Shaping a nanobody against a bacterial DUF4279 protein

The nanobody covers a patch of strands and neighboring loops on a bacterial DUF4279 domain-containing protein. This surface mixes aromatic side chains, which offer faces to pack against, with acidic and basic ones, which offer hydrogen bonds and salt bridges.

Target: MNTFRFKISLRFFGSSFDPSDLSTELGIKPTRMWKAGERRTTPKGRELEGIYDESYCTFNIERHGEENLSETLERALASFGQYKDIFHRICIEGGRIEFFIGWFSVGNSGDTLPYKLMSKLAELEIDLALDVYGSNETCVETGTEEVE

Starting nanobody: EVQLVESGGGLVEAGGSLRLSCVASGLTSDLEYMAWFRQVPGQEREFVSHIRWKSGAAYYADSVKGRFTISRDNAKNAMYLQMNELKPDDTAVYYCAALYSPTTNLAKPSKYDFWGQGTQVTVSS

Structure prediction before any mutation:
Amino acid sequence: MNTFRFKISLRFFGSSFDPSDLSTELGIKPTRMWKAGERRTTPKGRELEGIYDESYCTFNIERHGEENLSETLERALASFGQYKDIFHRICIEGGRIEFFIGWFSVGNSGDTLPYKLMSKLAELEIDLALDVYGSNETCVETGTEEVE
Amino acid sequence: EVQLVESGGGLVEAGGSLRLSCVASGLTSDLEYMAWFRQVPGQEREFVSHIRWKSGAAYYADSVKGRFTISRDNAKNAMYLQMNELKPDDTAVYYCAALYSPTTNLAKPSKYDFWGQGTQVTVSS
């Protein structure tokens, strides 16, 4: 199995939820958030014109010990099972929830996401967003350049 | 301060090609996307294409898919739009834009934080 490094965040988008309330409910501190109606700013806090017309909230999902990608996702999903109704409400109101996965490799790499994991993602209405970074030092799959 | 400067516009016959460039200064590591929009006088800006800055993953409006190619050069802080098989309907002022705030709607001009001044593309029939 080819090795890769990964970083995972859980991202919420929607016009109808309050990021602070979500953070309190989940018991997790977000790394970045804003509420619909707030003044837009750069990440460093410089003001921009206009307001956010949708809320955003992102949480870092830490890898524990020697977990691989699937194990990290399974543990995170198990911890979120009790919030199924909250997640569903965000999605039916036009929002979106995703695991945003940075995938960093030097050469060819791959992994298998078990179908039971995919079933739990679907149950909680969470998308997978893969952001793949491949090195061109030896061998690179060109298909990864079109993945969002 | 982030500044974006477009170039490469001009007059071209239908079926021809142009390559637009957007050179950026003041970009920070938090940049999420860069995009091309276009505008015909009296109309709102229309989404053309976006590129995820770090990965290079590209997305296109249906009207240009297969004809236009977006690319970027992180080392030069530059974004490009290769426009092939140009049609009179592609006539517009083309703008580059930069986005630092993640969003579900990358085609919406109001989501973008910084804009260039635009470059005119005119396609004659």
């Amino acid at each position: 199995m080819n090795t890769f490094r990964f970083k995972i965040s859980l991202r919420f988008f929607g016009s109808s939820f309050d990021p602070s309330d979500l953070s309190t409910e989940l018991g997790i501190k977000p790394t970045r958030m804003w509420k619909a109606g707030e003044r837009r700013t750069t990440p460093k806090g410089r003001e921009l014109e206009g307001i956010y017309d949708e809320s955003y909230c992102t949480f870092n999902i830490e890898r524990h010990g020697e977990e691989n990608l699937s194990e990290t996702l399974e543990r995170a999903l198990a911890s979120f099972g009790q919030y199924k109704d909250i997640f569903h409400r965000i999605c039916i109101e036009g929002g979106r929830i995703e695991f945003f996965i940075g995938w960093f490799s030097v050469g060819n790499s791959g992994d298998t996401l078990p179908y039971k994991l995919m079933s739990k993602l679907a149950e909680l209405e969470i998308d997978l967003a893969l952001d793949v970074y491949g090195s061109n030092e030896t061998c690179v799959e060109t298909g990864t350049e079109e993945v969002e | 301060e982030v500044q974006l400067v477009e170039s490469g516009g001009g007059l071209v016959e239908a079926g021809g090609s142009l390559r637009l460039s957007c050179v950026a200064s003041g970009l920070t590591s938090d940049l999420e996307y860069m995009a091309w929009f276009r505008q015909v006088p009296g109309q709102e800006r229309e989404f053309v294409s976006h590129i995820r800055w770090k990965s290079g993953a590209a997305y296109y409006a249906d009207s240009v898919k297969g004809r236009f190619t977006i690319s970027r050069d992180n080392a030069k802080n530059a974004m490009y739009l290769q426009m092939n098989e140009l049609k009179p309907d592609d006539t517009a002022v083309y703008y580059c834009a930069a986005l630092y705030s993640p969003t579900t709607n990358l085609a919406k001009p109001s989501k973008y934080d910084f804009w260039g001044q635009g470059t005119q593309v005119t396609v004659s029939s």

Residues are numbered sequentially along each chain, without an antibody numbering scheme. All structures and binding outcomes here are computed, and none is measured. Each step makes one mutation in the parent, the best design so far, and is judged against it.

The first step, A57→M in CDR2, leaves predicted binding about the same. Neither alanine nor methionine keeps a steady contact with the target, so although the pose shifts, the longer side chain appears to have nothing to hold. The parent keeps A57.

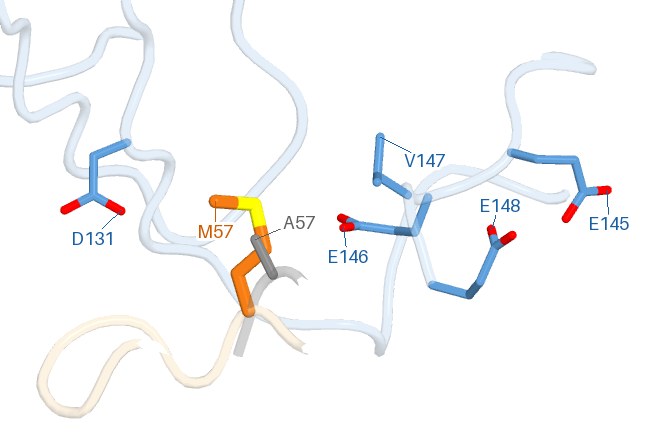
A57→M with target D131 and E145 to E148; in all close-ups the old side chain is gray, the new one orange and the target's residues blue. Each close-up shows one of several predicted models, with close polar atoms joined by dashes; only those that persist from model to model count as bonds in the text.

S101→Y in CDR3 is predicted to improve binding. The serine packs only against target W34, whereas the tyrosine also reaches target R40 and Y52. The pose shifts: binder Y100 loses its contacts with target R32 and P43, and binder K108 its salt bridge to target D53. A broad ring among aromatic and arginine side chains seems worth that price, and Y101 is carried forward.

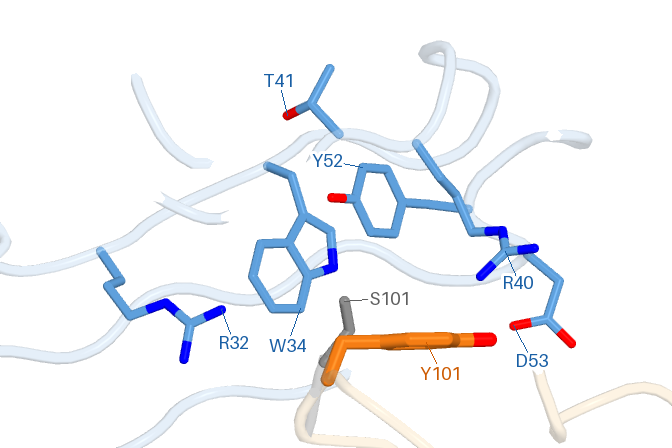
S101→Y with target R32, W34, R40, Y52 and D53.

With K111→R in CDR3, the nanobody is far less likely to bind, by the model. The lysine packs against target D53 and forms a salt bridge with it, but the arginine variant has no reliable docked position. Since the charge is preserved, the bulkier tip may be the difficulty. The parent is unchanged.

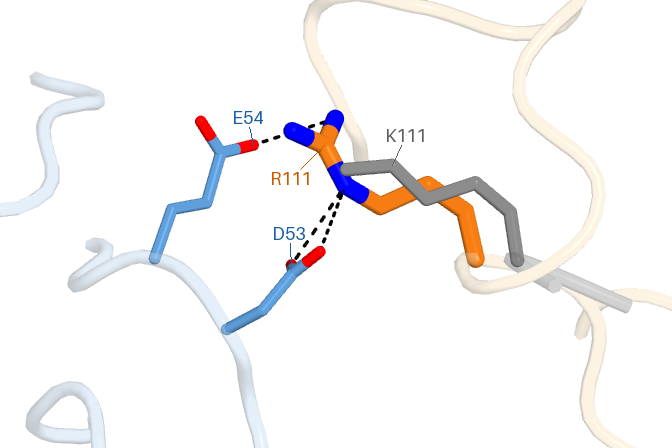
K111→R with target D53 and E54.

K111→P at the same position makes binding more likely, by the model. The salt bridge to target D53 goes, and the proline backbone accepts a hydrogen bond from target R40. Elsewhere, binder Y101 gains a hydrogen bond to target R40, and binder N105 one to target D53. Position 111 thus appears not to need a charge, and a compact residue that restricts the backbone may help arrange its neighbors. P111 joins Y101 in the parent.

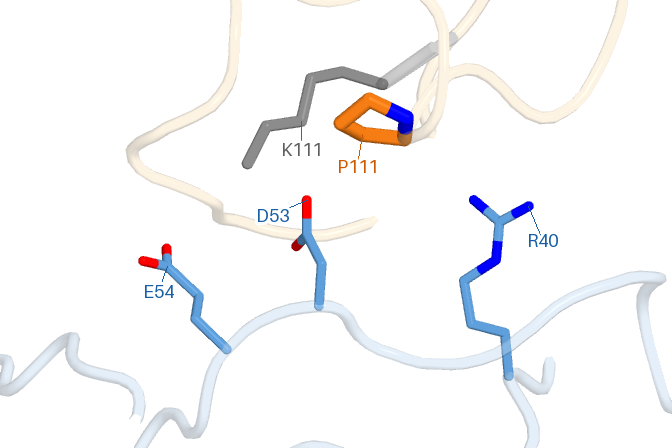
K111→P with target R40, D53 and E54.

T103→A in CDR3 is predicted to impair binding severely. The threonine hydrogen-bonds to target E54, and with alanine the model finds no convincing complex. Alanine has no hydroxyl to offer the carboxylate, which probably explains the loss. T103 stays.

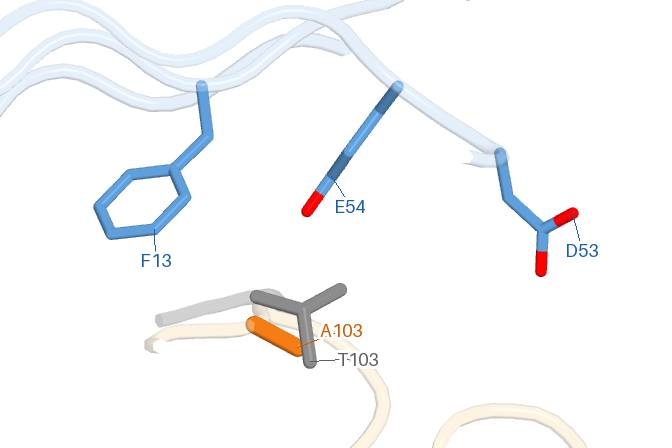
T103→A with target F13, D53 and E54.

Next door, T104→V leaves the design much less likely to bind in the model. The threonine packs against target F13, E54 and R96 and hydrogen-bonds to that glutamate through both backbone and side chain. The valine variant's placement is uncertain. Valine has nearly the same shape, with a methyl in place of the hydroxyl, so the hydroxyl looks like the important part. The mutation is dropped.

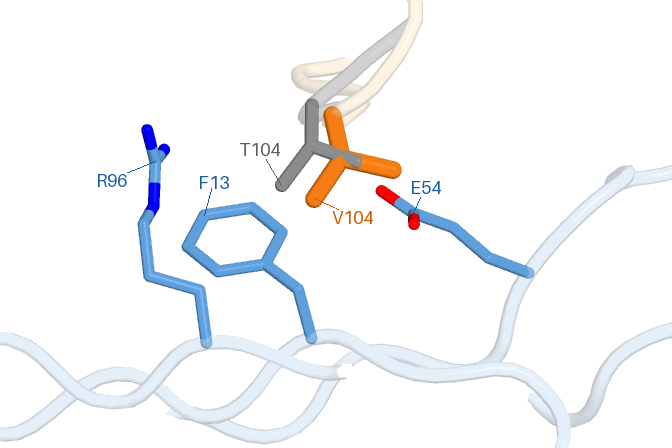
T104→V, overlaid on the parent's pose, with target F13, E54 and R96.

For Y101→L, the prediction is a large loss of binding. The tyrosine lies against target W34, R40 and Y52 and hydrogen-bonds to the arginine, while leucine yields no dependable pose. Even the original serine supports a complex, so greasy bulk alone seems a poor fit here. Serine and tyrosine share a hydroxyl, and tyrosine adds a flat ring. The parent retains Y101.

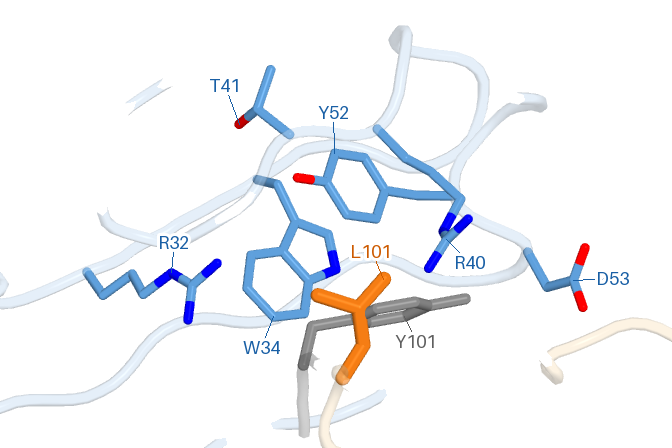
Y101→L with target R32, W34, R40 and Y52.

Back in CDR2, S55→D is predicted to weaken binding sharply. The serine hydrogen-bonds to target D131 and packs against target Y133, and the aspartate variant cannot be placed with confidence. A hydrogen-bond donor has become a negative charge facing another negative charge, a likely source of repulsion. S55 is kept.

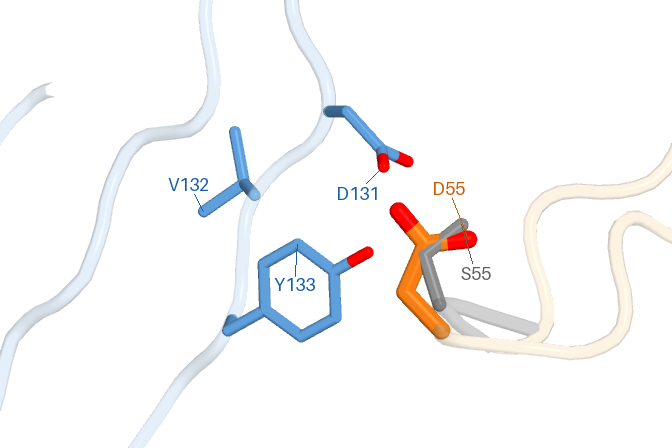
S55→D, overlaid on the parent's pose, with target D131, V132 and Y133.

D113→W in CDR3 makes no clear difference to predicted binding. The aspartate's salt bridge to target R40 gives way to tryptophan packing against target E49 and G50. Binder Y101 and P111 also lose their hydrogen bonds to target R40, and binder D30 loses touch with target P43. The new packing seems only to offset these losses, so the parent continues with D113.

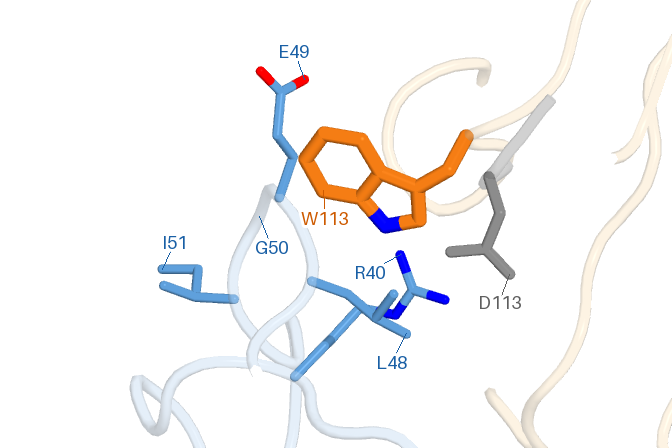
D113→W with target R40, L48, E49 and G50.

After K54→Y in CDR2, binding is far less likely, by the model. The lysine packs against target Y133, but the tyrosine variant settles into no trustworthy pose. A rigid ring may not fit where a flexible chain does, or the positive charge may matter near the target's acidic residues; the contacts do not say which. Binder K54 remains.

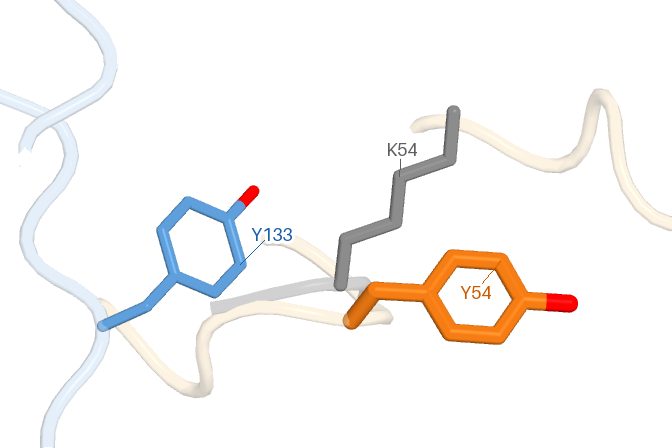
K54→Y, overlaid on the parent's pose, with target Y133.

P102→L in CDR3 is predicted to impair binding greatly. The proline nestles against target F13, W34 and Y56, and with leucine there is no well-defined complex. Proline packs well on aromatic faces and also restrains its own backbone, and leucine may disturb either role. The parent keeps P102.

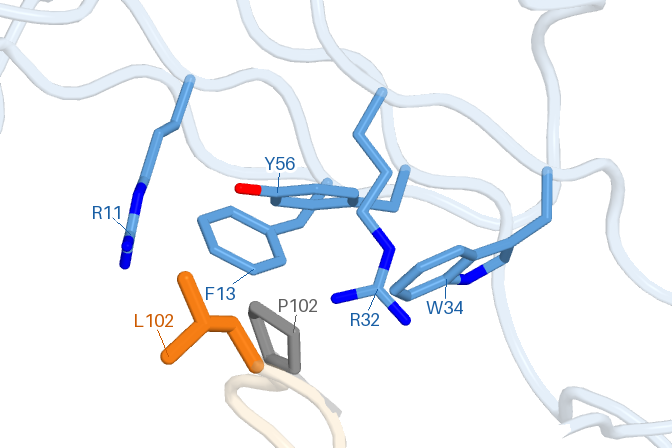
P102→L, overlaid on the parent's pose, with target F13, W34 and Y56.

The step T104→R brings a steep fall in predicted binding. The threonine's contacts with target F13, E54 and R96 give way to an uncertain pose. Arginine could in principle pair with the glutamate, but it is probably too long for this spot and would bring a positive charge near target R96. It is not carried forward.

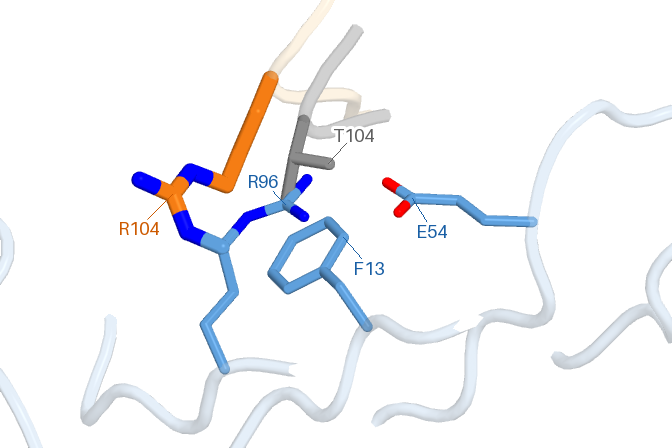
T104→R with target F13, E54 and R96.

With P102→M, the model again makes binding much less likely, and it cannot dock the variant reliably. Methionine is more adaptable than leucine, yet it too fails to replace the proline against target F13, W34 and Y56. Together the two variants suggest that the compact, rigid ring matters more than hydrophobicity. P102 stays.

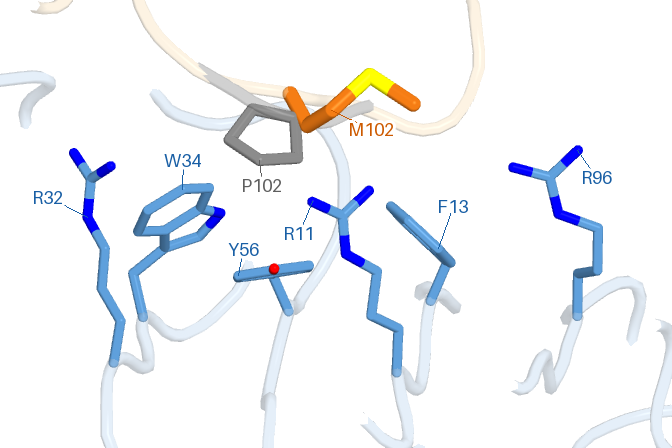
P102→M, overlaid on the parent's pose, with target F13, W34 and Y56.

T104→N is predicted to impair binding heavily. Asparagine can donate hydrogen bonds, as the threonine does to target E54, but no credible pose emerges. Taken with valine and arginine, this suggests that the position needs both a hydroxyl and a short, branched shape to fit against target F13 and R96. The parent holds on to T104.

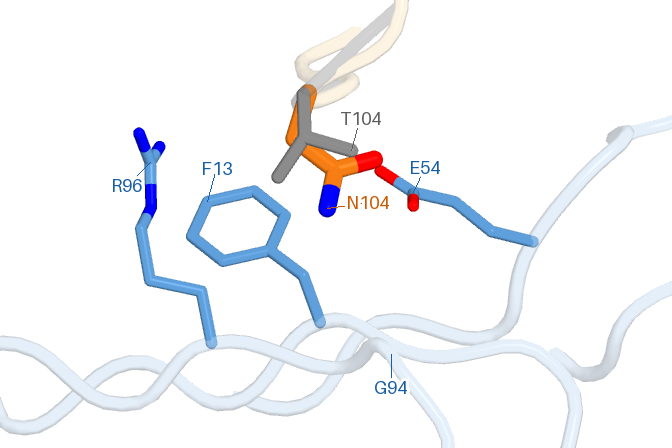
T104→N, overlaid on the parent's pose, with target F13, E54 and R96.

S55→V in CDR2 makes the nanobody far less likely to bind, by the model, and leaves its placement unresolved. Valine avoids the charge of aspartate, but it likewise cannot donate the serine's hydrogen bond to target D131, and its branch may crowd target Y133. A small donor seems to be what suits this spot, and S55 remains.

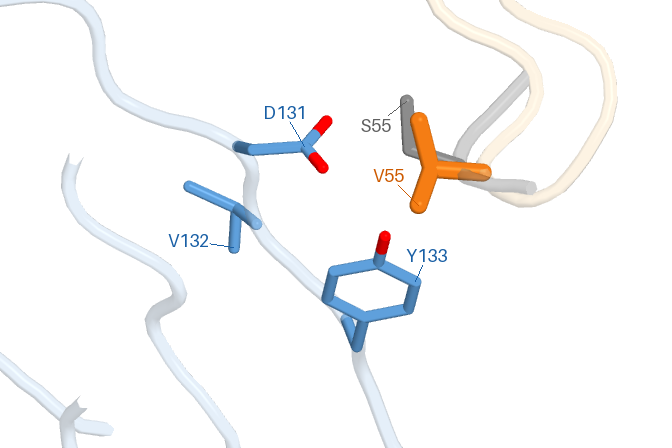
S55→V, overlaid on the parent's pose, with target D131, V132 and Y133.

D30→E in CDR1 is predicted to improve binding greatly. Both residues pack against target P43, and the differences appear elsewhere. Binder L27 now packs against target K44, binder Y100 regains target P43, and binder P102 reaches target R11, while binder P111 loses its backbone hydrogen bond to target R40. The extra methylene may let the loops seat more closely, though the glutamate's own contact does not explain so large a gain. E30 enters the parent.

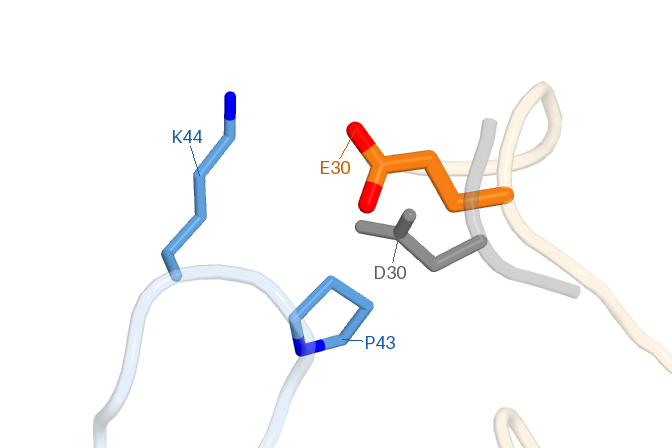
D30→E with target P43 and K44.

T103→A, now tested in the parent carrying E30, is once more predicted to impair binding severely. The hydrogen bond to target E54 disappears, and the alanine only grazes target F13 and E54. Binder N105 also loses its hydrogen bond to target D53. The threonine appears to steady this stretch of CDR3 in both backgrounds, and it is retained.

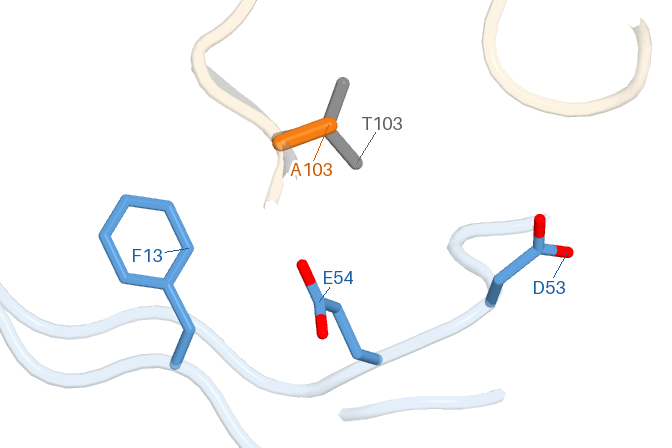
T103→A with target F13, D53 and E54.

The best design overall carries D30→E/S101→Y/K111→P. By the model, it is far more likely to bind than the starting nanobody, and its interface is predicted with confidence.

Final nanobody: EVQLVESGGGLVEAGGSLRLSCVASGLTSELEYMAWFRQVPGQEREFVSHIRWKSGAAYYADSVKGRFTISRDNAKNAMYLQMNELKPDDTAVYYCAALYYPTTNLAKPSPYDFWGQGTQVTVSS

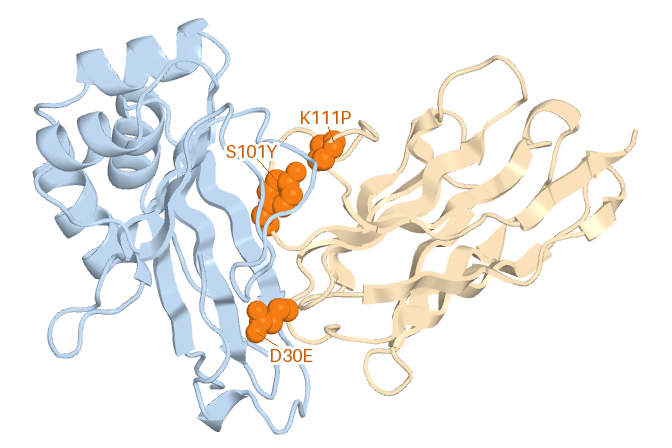
The final complex, with the target in pale blue, the binder in pale orange and the side chains that differ from the start as orange spheres.

For this target, the predictions favor an interface centered on binder positions 101 to 104. They call for tyrosine at 101 against target W34, R40 and Y52, proline at 102 against target R11, F13, W34 and Y56, and threonines at 103 and 104 offering hydroxyls to target E54. In CDR2 they favor lysine at 54 against target Y133 and a small hydrogen-bond donor at 55 for target D131, which also forms a salt bridge with the unmutated binder R52. Proline is preferred at binder position 111, and glutamate at 30 beside target P43.

Extra bulk at binder positions 57 and 113 is tolerated but brings no predicted gain. The changes to avoid, by the model, are removing the hydroxyl at 55, 101, 103 or 104, putting an acid opposite target D131, and placing longer or bulkier side chains at 54, 102, 104 or 111, even when their charge or hydrophobicity looks suitable.